The target is an anti-sigma factor antagonist from Acidimicrobiia: MGTAGRAFPRTYCQSLQAVAFFSVSVTIQRSERLPWTVLSVGGELDVVGAPDLRQAVVKEVADGARGLLIDLSELDFVDSFGMGAIVGALKRLRQRGGELALVCPSRRIRRVFELCDLDRIIAFHDSIDSAAGSEPAPSAPVTP

The starting binder is a nanobody, numbered sequentially along its chain: EVQLVESGGGLVQAGGSLRLSCVASGITLSGNLLAWYRQPPGNERDWVATIGRFSTSYADSVKGRFTVSRDNAKNTLYLQMNSLEPEDTATYYCWDYDNRIWGQGTLVTVSS

Computed backbone of the complex, before any changes:
Amino acid sequence: MGTAGRAFPRTYCQSLQAVAFFSVSVTIQRSERLPWTVLSVGGELDVVGAPDLRQAVVKEVADGARGLLIDLSELDFVDSFGMGAIVGALKRLRQRGGELALVCPSRRIRRVFELCDLDRIIAFHDSIDSAAGSEPAPSAPVTP
Amino acid sequence: EVQLVESGGGLVQAGGSLRLSCVASGITLSGNLLAWYRQPPGNERDWVATIGRFSTSYADSVKGRFTVSRDNAKNTLYLQMNSLEPEDTATYYCWDYDNRIWGQGTLVTVSS
């Protein structure tokens, strides 16, 4: 049960006697789409999943990421612990002169961030493609 | 002395365009998180746009019509405002999140 795909639960089972509930609250896949290092997050970003995201962010920042794009398009749920992990990612990137942005096509999830005015300091995109092509046509945000 | 000074405001007819400038002195804007805000008459200051190192963000009410940009060589933040509407009438302020300072404001009046 559960792929990183939309609307599917994130659990699976094995044989009867060896059934270990592999309960994964969140899945995280790394990719790149310049200028972004991309972390695609699926499942539930809560007290269980938030540490996994935090650890992935720490690794990418330590590896030199300056632009981090967290793709929430496959996210089913986020609470205050998940929000805290994303705010922590923002602080970590900004301490290094970097930038955090989100892919968040869900209006319901995006509204949670908007109620805290985080949309004023974190860019929200509908897709990875739009985030990679979001530079203004008349000028680039990062130019000499 | 550290300051941000906006300019480019004025009276324009609906459908027209204006470009606002915000010139910094005493600080460097390069790499900073910068924003435009506006205060309509009798109302609170509203967020308009933000520009970071790699991306830009816009309030829904201005998306597609306004473009924020910067020129690091001139230490200047810009707001290109197209297809202006009477509801865009406001005093426009630049804001530097890193240095936590506001500009003085520039008045934009859009007539029908």

All structures and binding changes here are a model's predictions, not measurements.

Q: What happens when the binder takes L33->M in CDR1 together with I51->G in CDR2?

A: Predicted binding is greatly reduced, and the starting design remains the incumbent. Binder L33 rests against target R94 and I121, while binder I51 has no consistent contact, and the variant cannot be placed reliably on the target. Methionine may fit the patch less well, or glycine may loosen CDR2, but the pair does not tell us which.

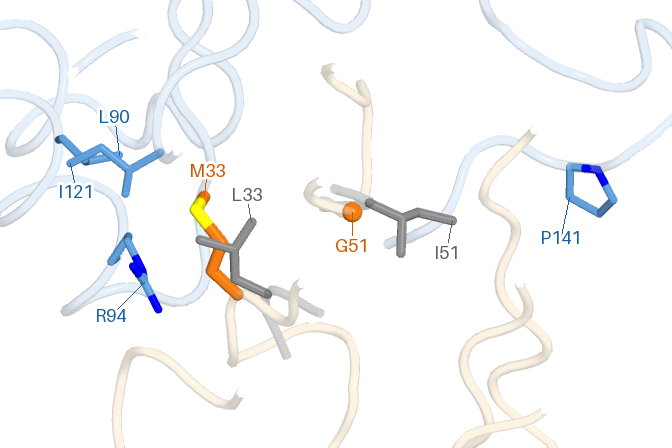
L33->M and I51->G near target L90, R94 and I121, with old side chains in gray, new ones in orange and target residues in blue. Dashes in these pictures mark polar contacts in a single prediction; the text goes by what most predictions agree on, which may be fewer bonds.

Q: How about T50->Y in CDR2 with D98->P in CDR3?

A: This variant is far less likely to bind, by the model. In the incumbent, T50 hydrogen-bonds to the backbone of target R120, and D98 forms a salt bridge with target R94. No dependable pose remains. Proline has no charge to pair with arginine, and tyrosine is probably too long to repeat threonine's bond, so either could be responsible.

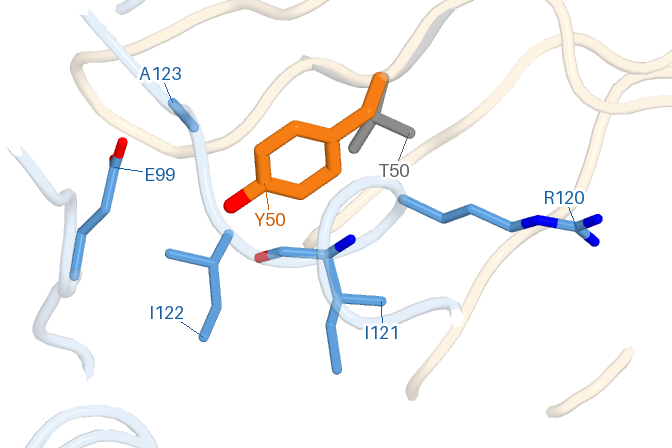
T50->Y overlaid on the earlier pose, with target E99, R120, I121 and A123.

Q: What does the single mutation F54->Q do in CDR2?

A: It sharply reduces predicted binding. Binder F54 nestles among target P35, W36, R66, G67 and E99, and its backbone hydrogen-bonds to that glutamate. With glutamine, the model finds no convincing arrangement. The backbone could in principle make the same bond, so the likely loss is the broad, nonpolar surface of the ring.

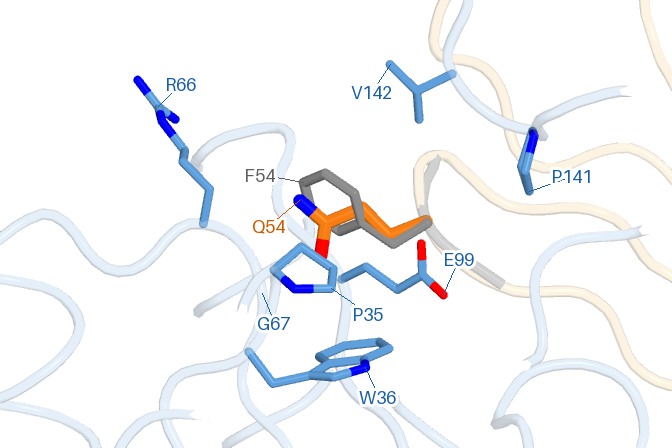
F54->Q overlaid on the earlier pose, among target P35, W36, R66, G67 and E99.

Q: And if the mutation is F54->Y?

A: Predicted binding again falls steeply. Tyrosine keeps the ring that lies against target P35 and W36, yet the complex becomes too uncertain to read. The only addition is a hydroxyl, which suggests that the site lacks either the room or a suitable partner for a polar group at the ring's tip.

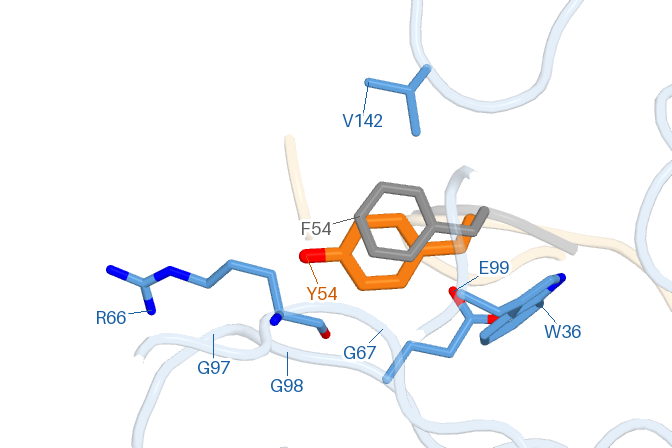
F54->Y overlaid on the earlier pose, among target W36, R66, G67 and E99.

Q: Suppose CDR2 takes both T50->E and R53->I. What follows?

A: The model rates this variant much less likely to bind. Binder T50 bonds to the backbone of target R120, while binder R53 bonds to the backbone of target G97 and, through its own backbone, to target E99. The new contacts cannot be established. Neither a charged glutamate nor an isoleucine side chain can donate a hydrogen bond, which may matter, though their effects are not separable here.

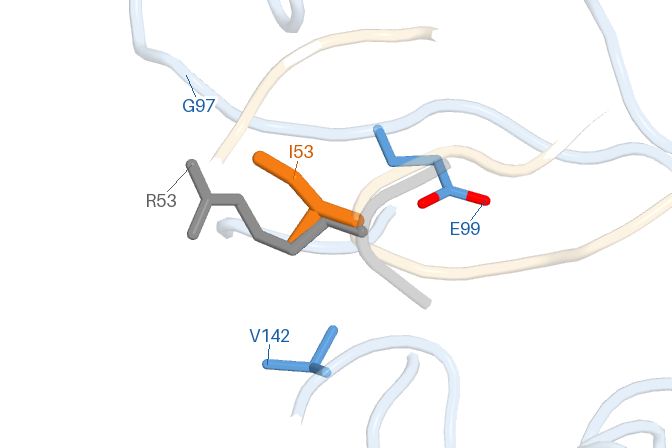
R53->I overlaid on the earlier pose, beside target G97, E99 and V142.

Q: Further along CDR2, what is the effect of S57->L?

A: The result is a large drop in predicted binding. Binder S57 only grazes target D119, I122 and A123, but with leucine the nanobody has no well-defined place on the target. A light contact need not mean spare room: serine may suit this spot because it is small, polar or both.

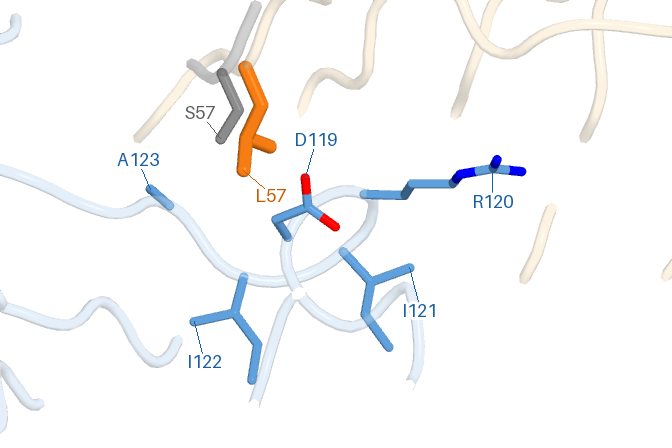
S57->L beside the target stretch from D119 to A123.

Q: How does T50->E fare when paired with S55->Y, also in CDR2?

A: The pair is far less likely to bind, by the model. Binder S55 touches target W36 and holds target E99 through both backbone and side-chain hydrogen bonds, and the variant yields no trustworthy pose. Tyrosine would plausibly carry its hydroxyl too far out. However, T50->E may also break the bond to target R120, so the loss cannot be assigned to position 55.

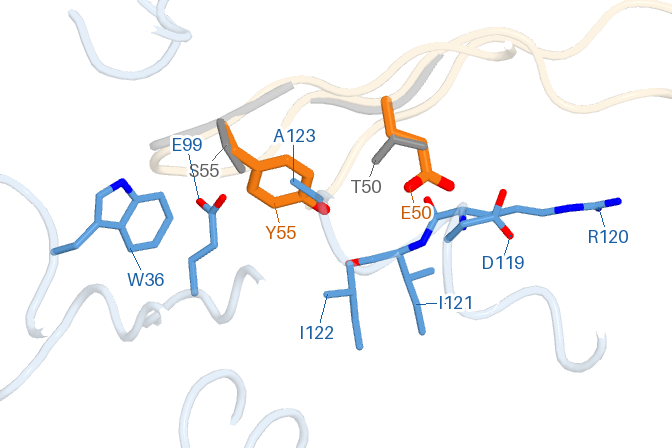
S55->Y and T50->E overlaid on the earlier pose, with target W36, E99 and R120.

Q: What comes of combining R53->K with F54->Y?

A: Predicted binding is heavily reduced, so the starting design is still the incumbent. The model no longer settles on a complex, leaving no evidence of the bond to target G97 or the packing around target W36. Since F54->Y does comparable damage alone, this says little about lysine at binder position 53.

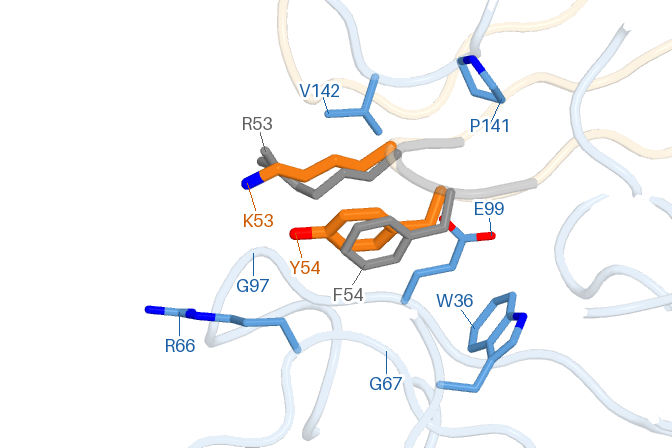
F54->Y and R53->K overlaid on the earlier pose, with target W36, R66, G97 and E99.

Q: What about N32->L in CDR1 with R100->K in CDR3?

A: Predicted binding is improved, and this variant becomes the incumbent, carrying both mutations forward. Neither position keeps a steady contact with the target before or after, so direct contacts do not explain the gain. The binder does shift on the target, perhaps because its loops sit differently, but neither mutation can be credited alone.

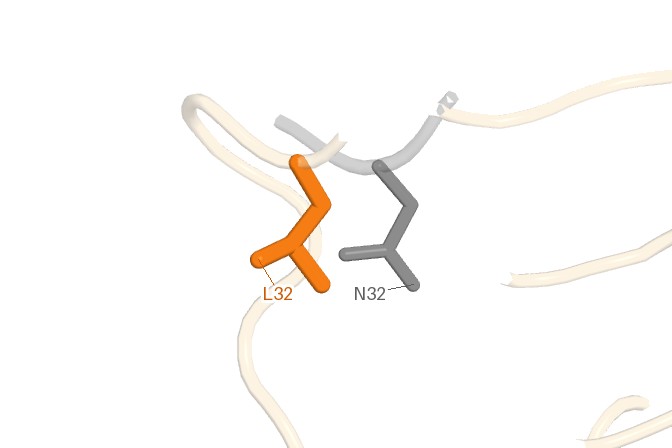
N32->L, with no target residue near enough to be drawn.

Q: On this incumbent, what do L33->D in CDR1 and Y97->W in CDR3 do?

A: They make binding much less likely, by the model. Binder L33 and Y97 both lean on target I121, and their replacements leave the docking unresolved. Aspartate would put a charge beside a hydrophobic side chain, while tryptophan would need more space than tyrosine. Either might disrupt this patch.

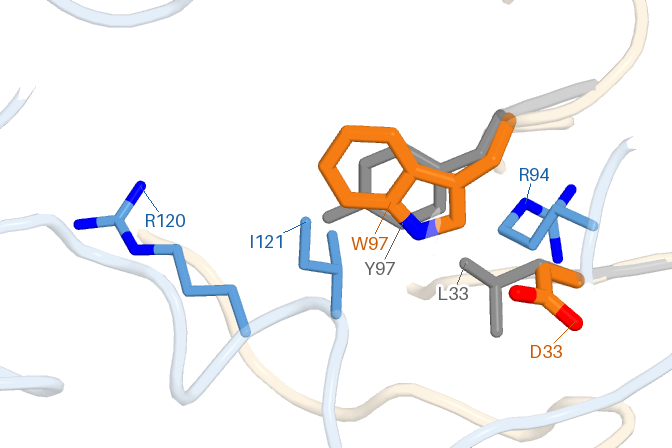
Y97->W and L33->D overlaid on the earlier pose, with target R94, R120 and I121.

Q: Back in CDR2, how does F54->L compare with the incumbent?

A: Predicted binding is reduced, and phenylalanine stays. Leucine still meets target P35, W36 and E99 and keeps the backbone bond to E99, but it loses target R66 and G67. Taken with glutamine and tyrosine, which were tried on the starting design, this suggests a site that prefers a nonpolar side chain and is filled better by phenylalanine.

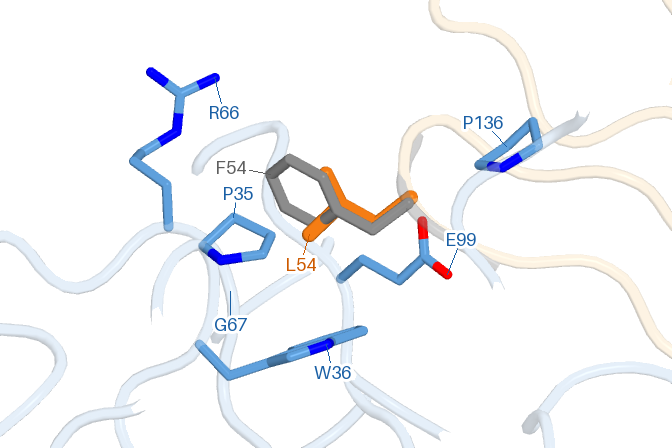
F54->L among target P35, W36, R66, G67 and E99.

Q: What if CDR2 receives G52->F and S57->P together?

A: The variant loses a great deal of predicted binding. Binder G52 just brushes target E99, and binder S57 sits lightly against target D119, I122 and A123. No reliable complex emerges after the change. A ring in place of glycine could crowd the interface, and proline restricts the backbone and removes its amide hydrogen, so both are plausible causes.

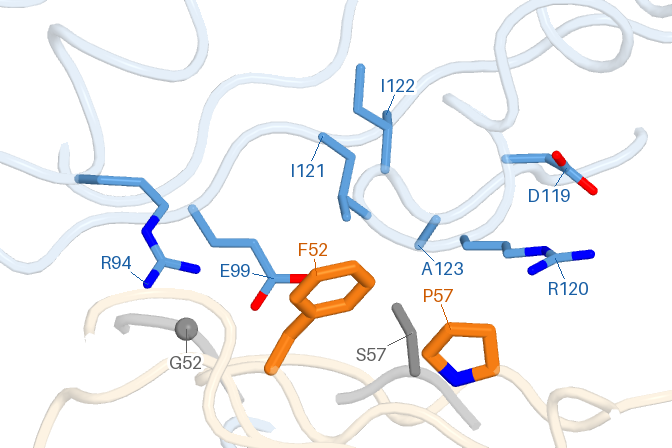
G52->F and S57->P with target R94, E99 and the stretch from D119 to A123.

Q: How does the model respond to L33->A with Y97->I?

A: It finds the variant far less likely to bind. The incumbent's L33 and Y97 both contact target I121, whereas the new residues cannot be located against the target with any certainty. Both replacements are nonpolar but smaller, so hydrophobic character alone seems insufficient. Reach or shape probably matters at one position or both.

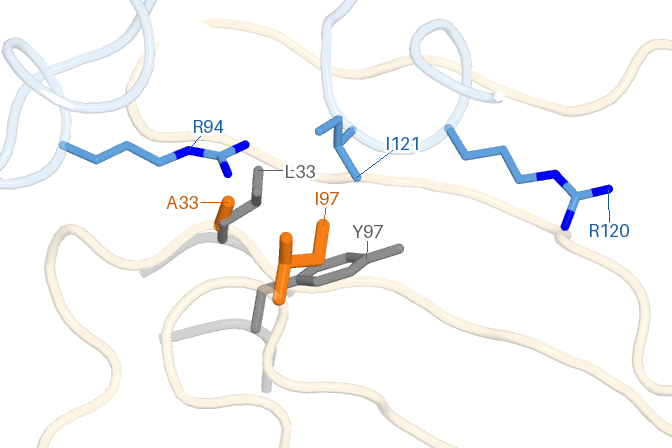
Y97->I and L33->A beside target R94, R120 and I121.

Q: And what does Y97->F do by itself?

A: It reduces predicted binding, so tyrosine is retained. Phenylalanine still lies against target I121, and in a shifted pose its backbone gains a hydrogen bond to target R94. Those contacts do not account for the decline. The tyrosine hydroxyl appears useful, perhaps in setting how the binder sits.

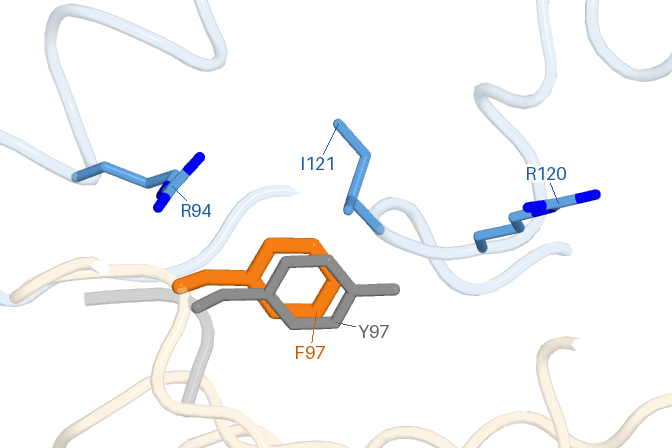
Y97->F beside target R94, R120 and I121.

Q: What is the outcome of R53->Q in CDR2?

A: This variant is more likely to bind, by the model, and takes over as the incumbent. Binder R53 bonds to the backbone of target G97, but it also lies near target R66, another positive charge. Glutamine gives up that bond and removes the charge while keeping the backbone bond to target E99. Elsewhere, binder Y97 gains a hydrogen bond to the backbone of target R120, and binder L33 loses its contact with target I121. Relief of repulsion is a reasonable explanation, possibly helped by the new bond.

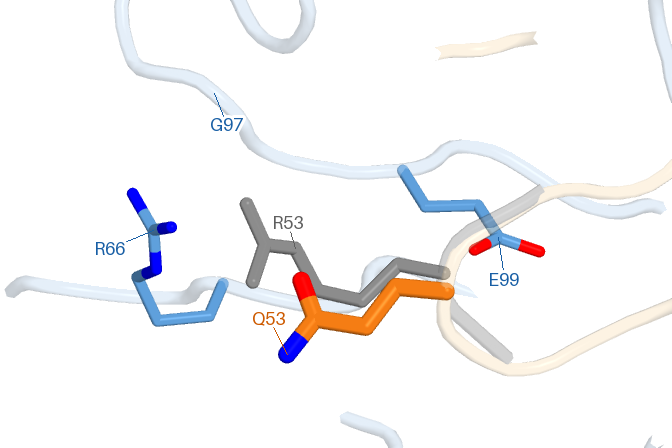
R53->Q with target R66, G97 and E99.

Q: At the same position, what follows from Q53->E?

A: Predicted binding is essentially unchanged, and the incumbent keeps Q53. Glutamate preserves the backbone bond to target E99 and adds a salt bridge with target R66. That attraction may be offset by the cost of shedding water, or by the nearby negative charge of target E99. Removing the positive charge seems to matter more than supplying a negative one.

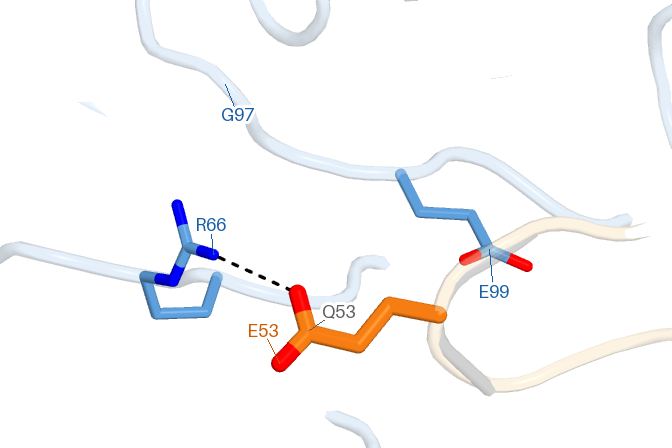
Q53->E with target R66, G97 and E99.

Q: What happens with G52->D in CDR2 and D98->E in CDR3?

A: Binding becomes far less likely, by the model, and the incumbent stands. Binder G52 lies at the edge of target E99 and P136, and binder D98 pairs with target R94. The variant has no credible pose to inspect. Aspartate at 52 could crowd or repel target E99, while glutamate at 98 keeps the charge but may misplace it.

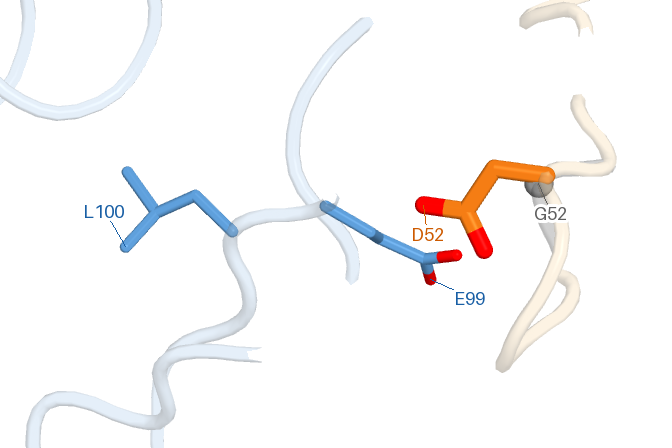
G52->D overlaid on the earlier pose, beside target E99 and L100.

The best design overall carries N32->L, R53->Q and R100->K. By the model, it is far more likely to bind than the starting nanobody, and its interface is predicted with confidence.

Its sequence is: EVQLVESGGGLVQAGGSLRLSCVASGITLSGLLLAWYRQPPGNERDWVATIGQFSTSYADSVKGRFTVSRDNAKNTLYLQMNSLEPEDTATYYCWDYDNKIWGQGTLVTVSS

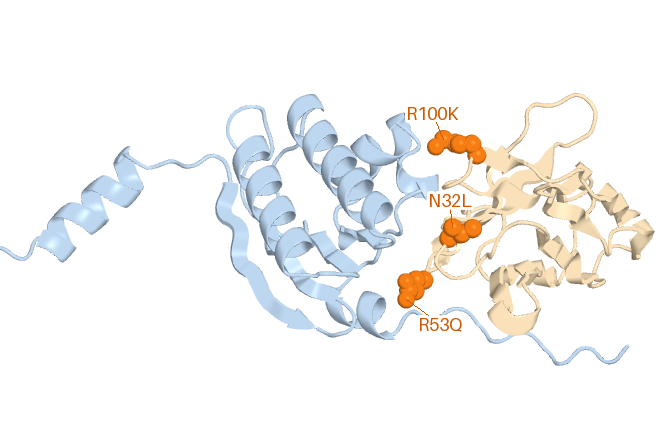
The whole final complex, with the target in pale blue, the binder in pale orange and the side chains that differ from the start as orange spheres.

Against this target, the predictions favor a binder built around CDR2. Binder positions 53, 54 and 55 all make backbone hydrogen bonds to target E99, and the S55 hydroxyl adds another. Position 54 does best with phenylalanine, which fills the site formed by target P35, W36, R66 and G67. Position 53, near target R66, does better with glutamine than arginine, and about equally well with glutamate.

The modelled interface also rests on target R120 and I121. Binder T50 and Y97 hydrogen-bond to the backbone of target R120, binder W47 lies against that arginine, and Y97 covers target I121, with tyrosine preferred over phenylalanine. Target R94 takes a salt bridge from binder D98 and a backbone bond from binder G31. Binder I51 and T56 meet target P136, and the small binder S57 meets target A123. Away from these contacts, binder L32 and K100 are favored as a pair.

The predictions argue against a polar or smaller side chain at binder position 54 and against leucine at 57. More tentatively, since the evidence comes only from paired mutations, they favor keeping L33, T50, I51, G52, S55 and D98, and keeping bulk and charge out of the small positions of CDR2.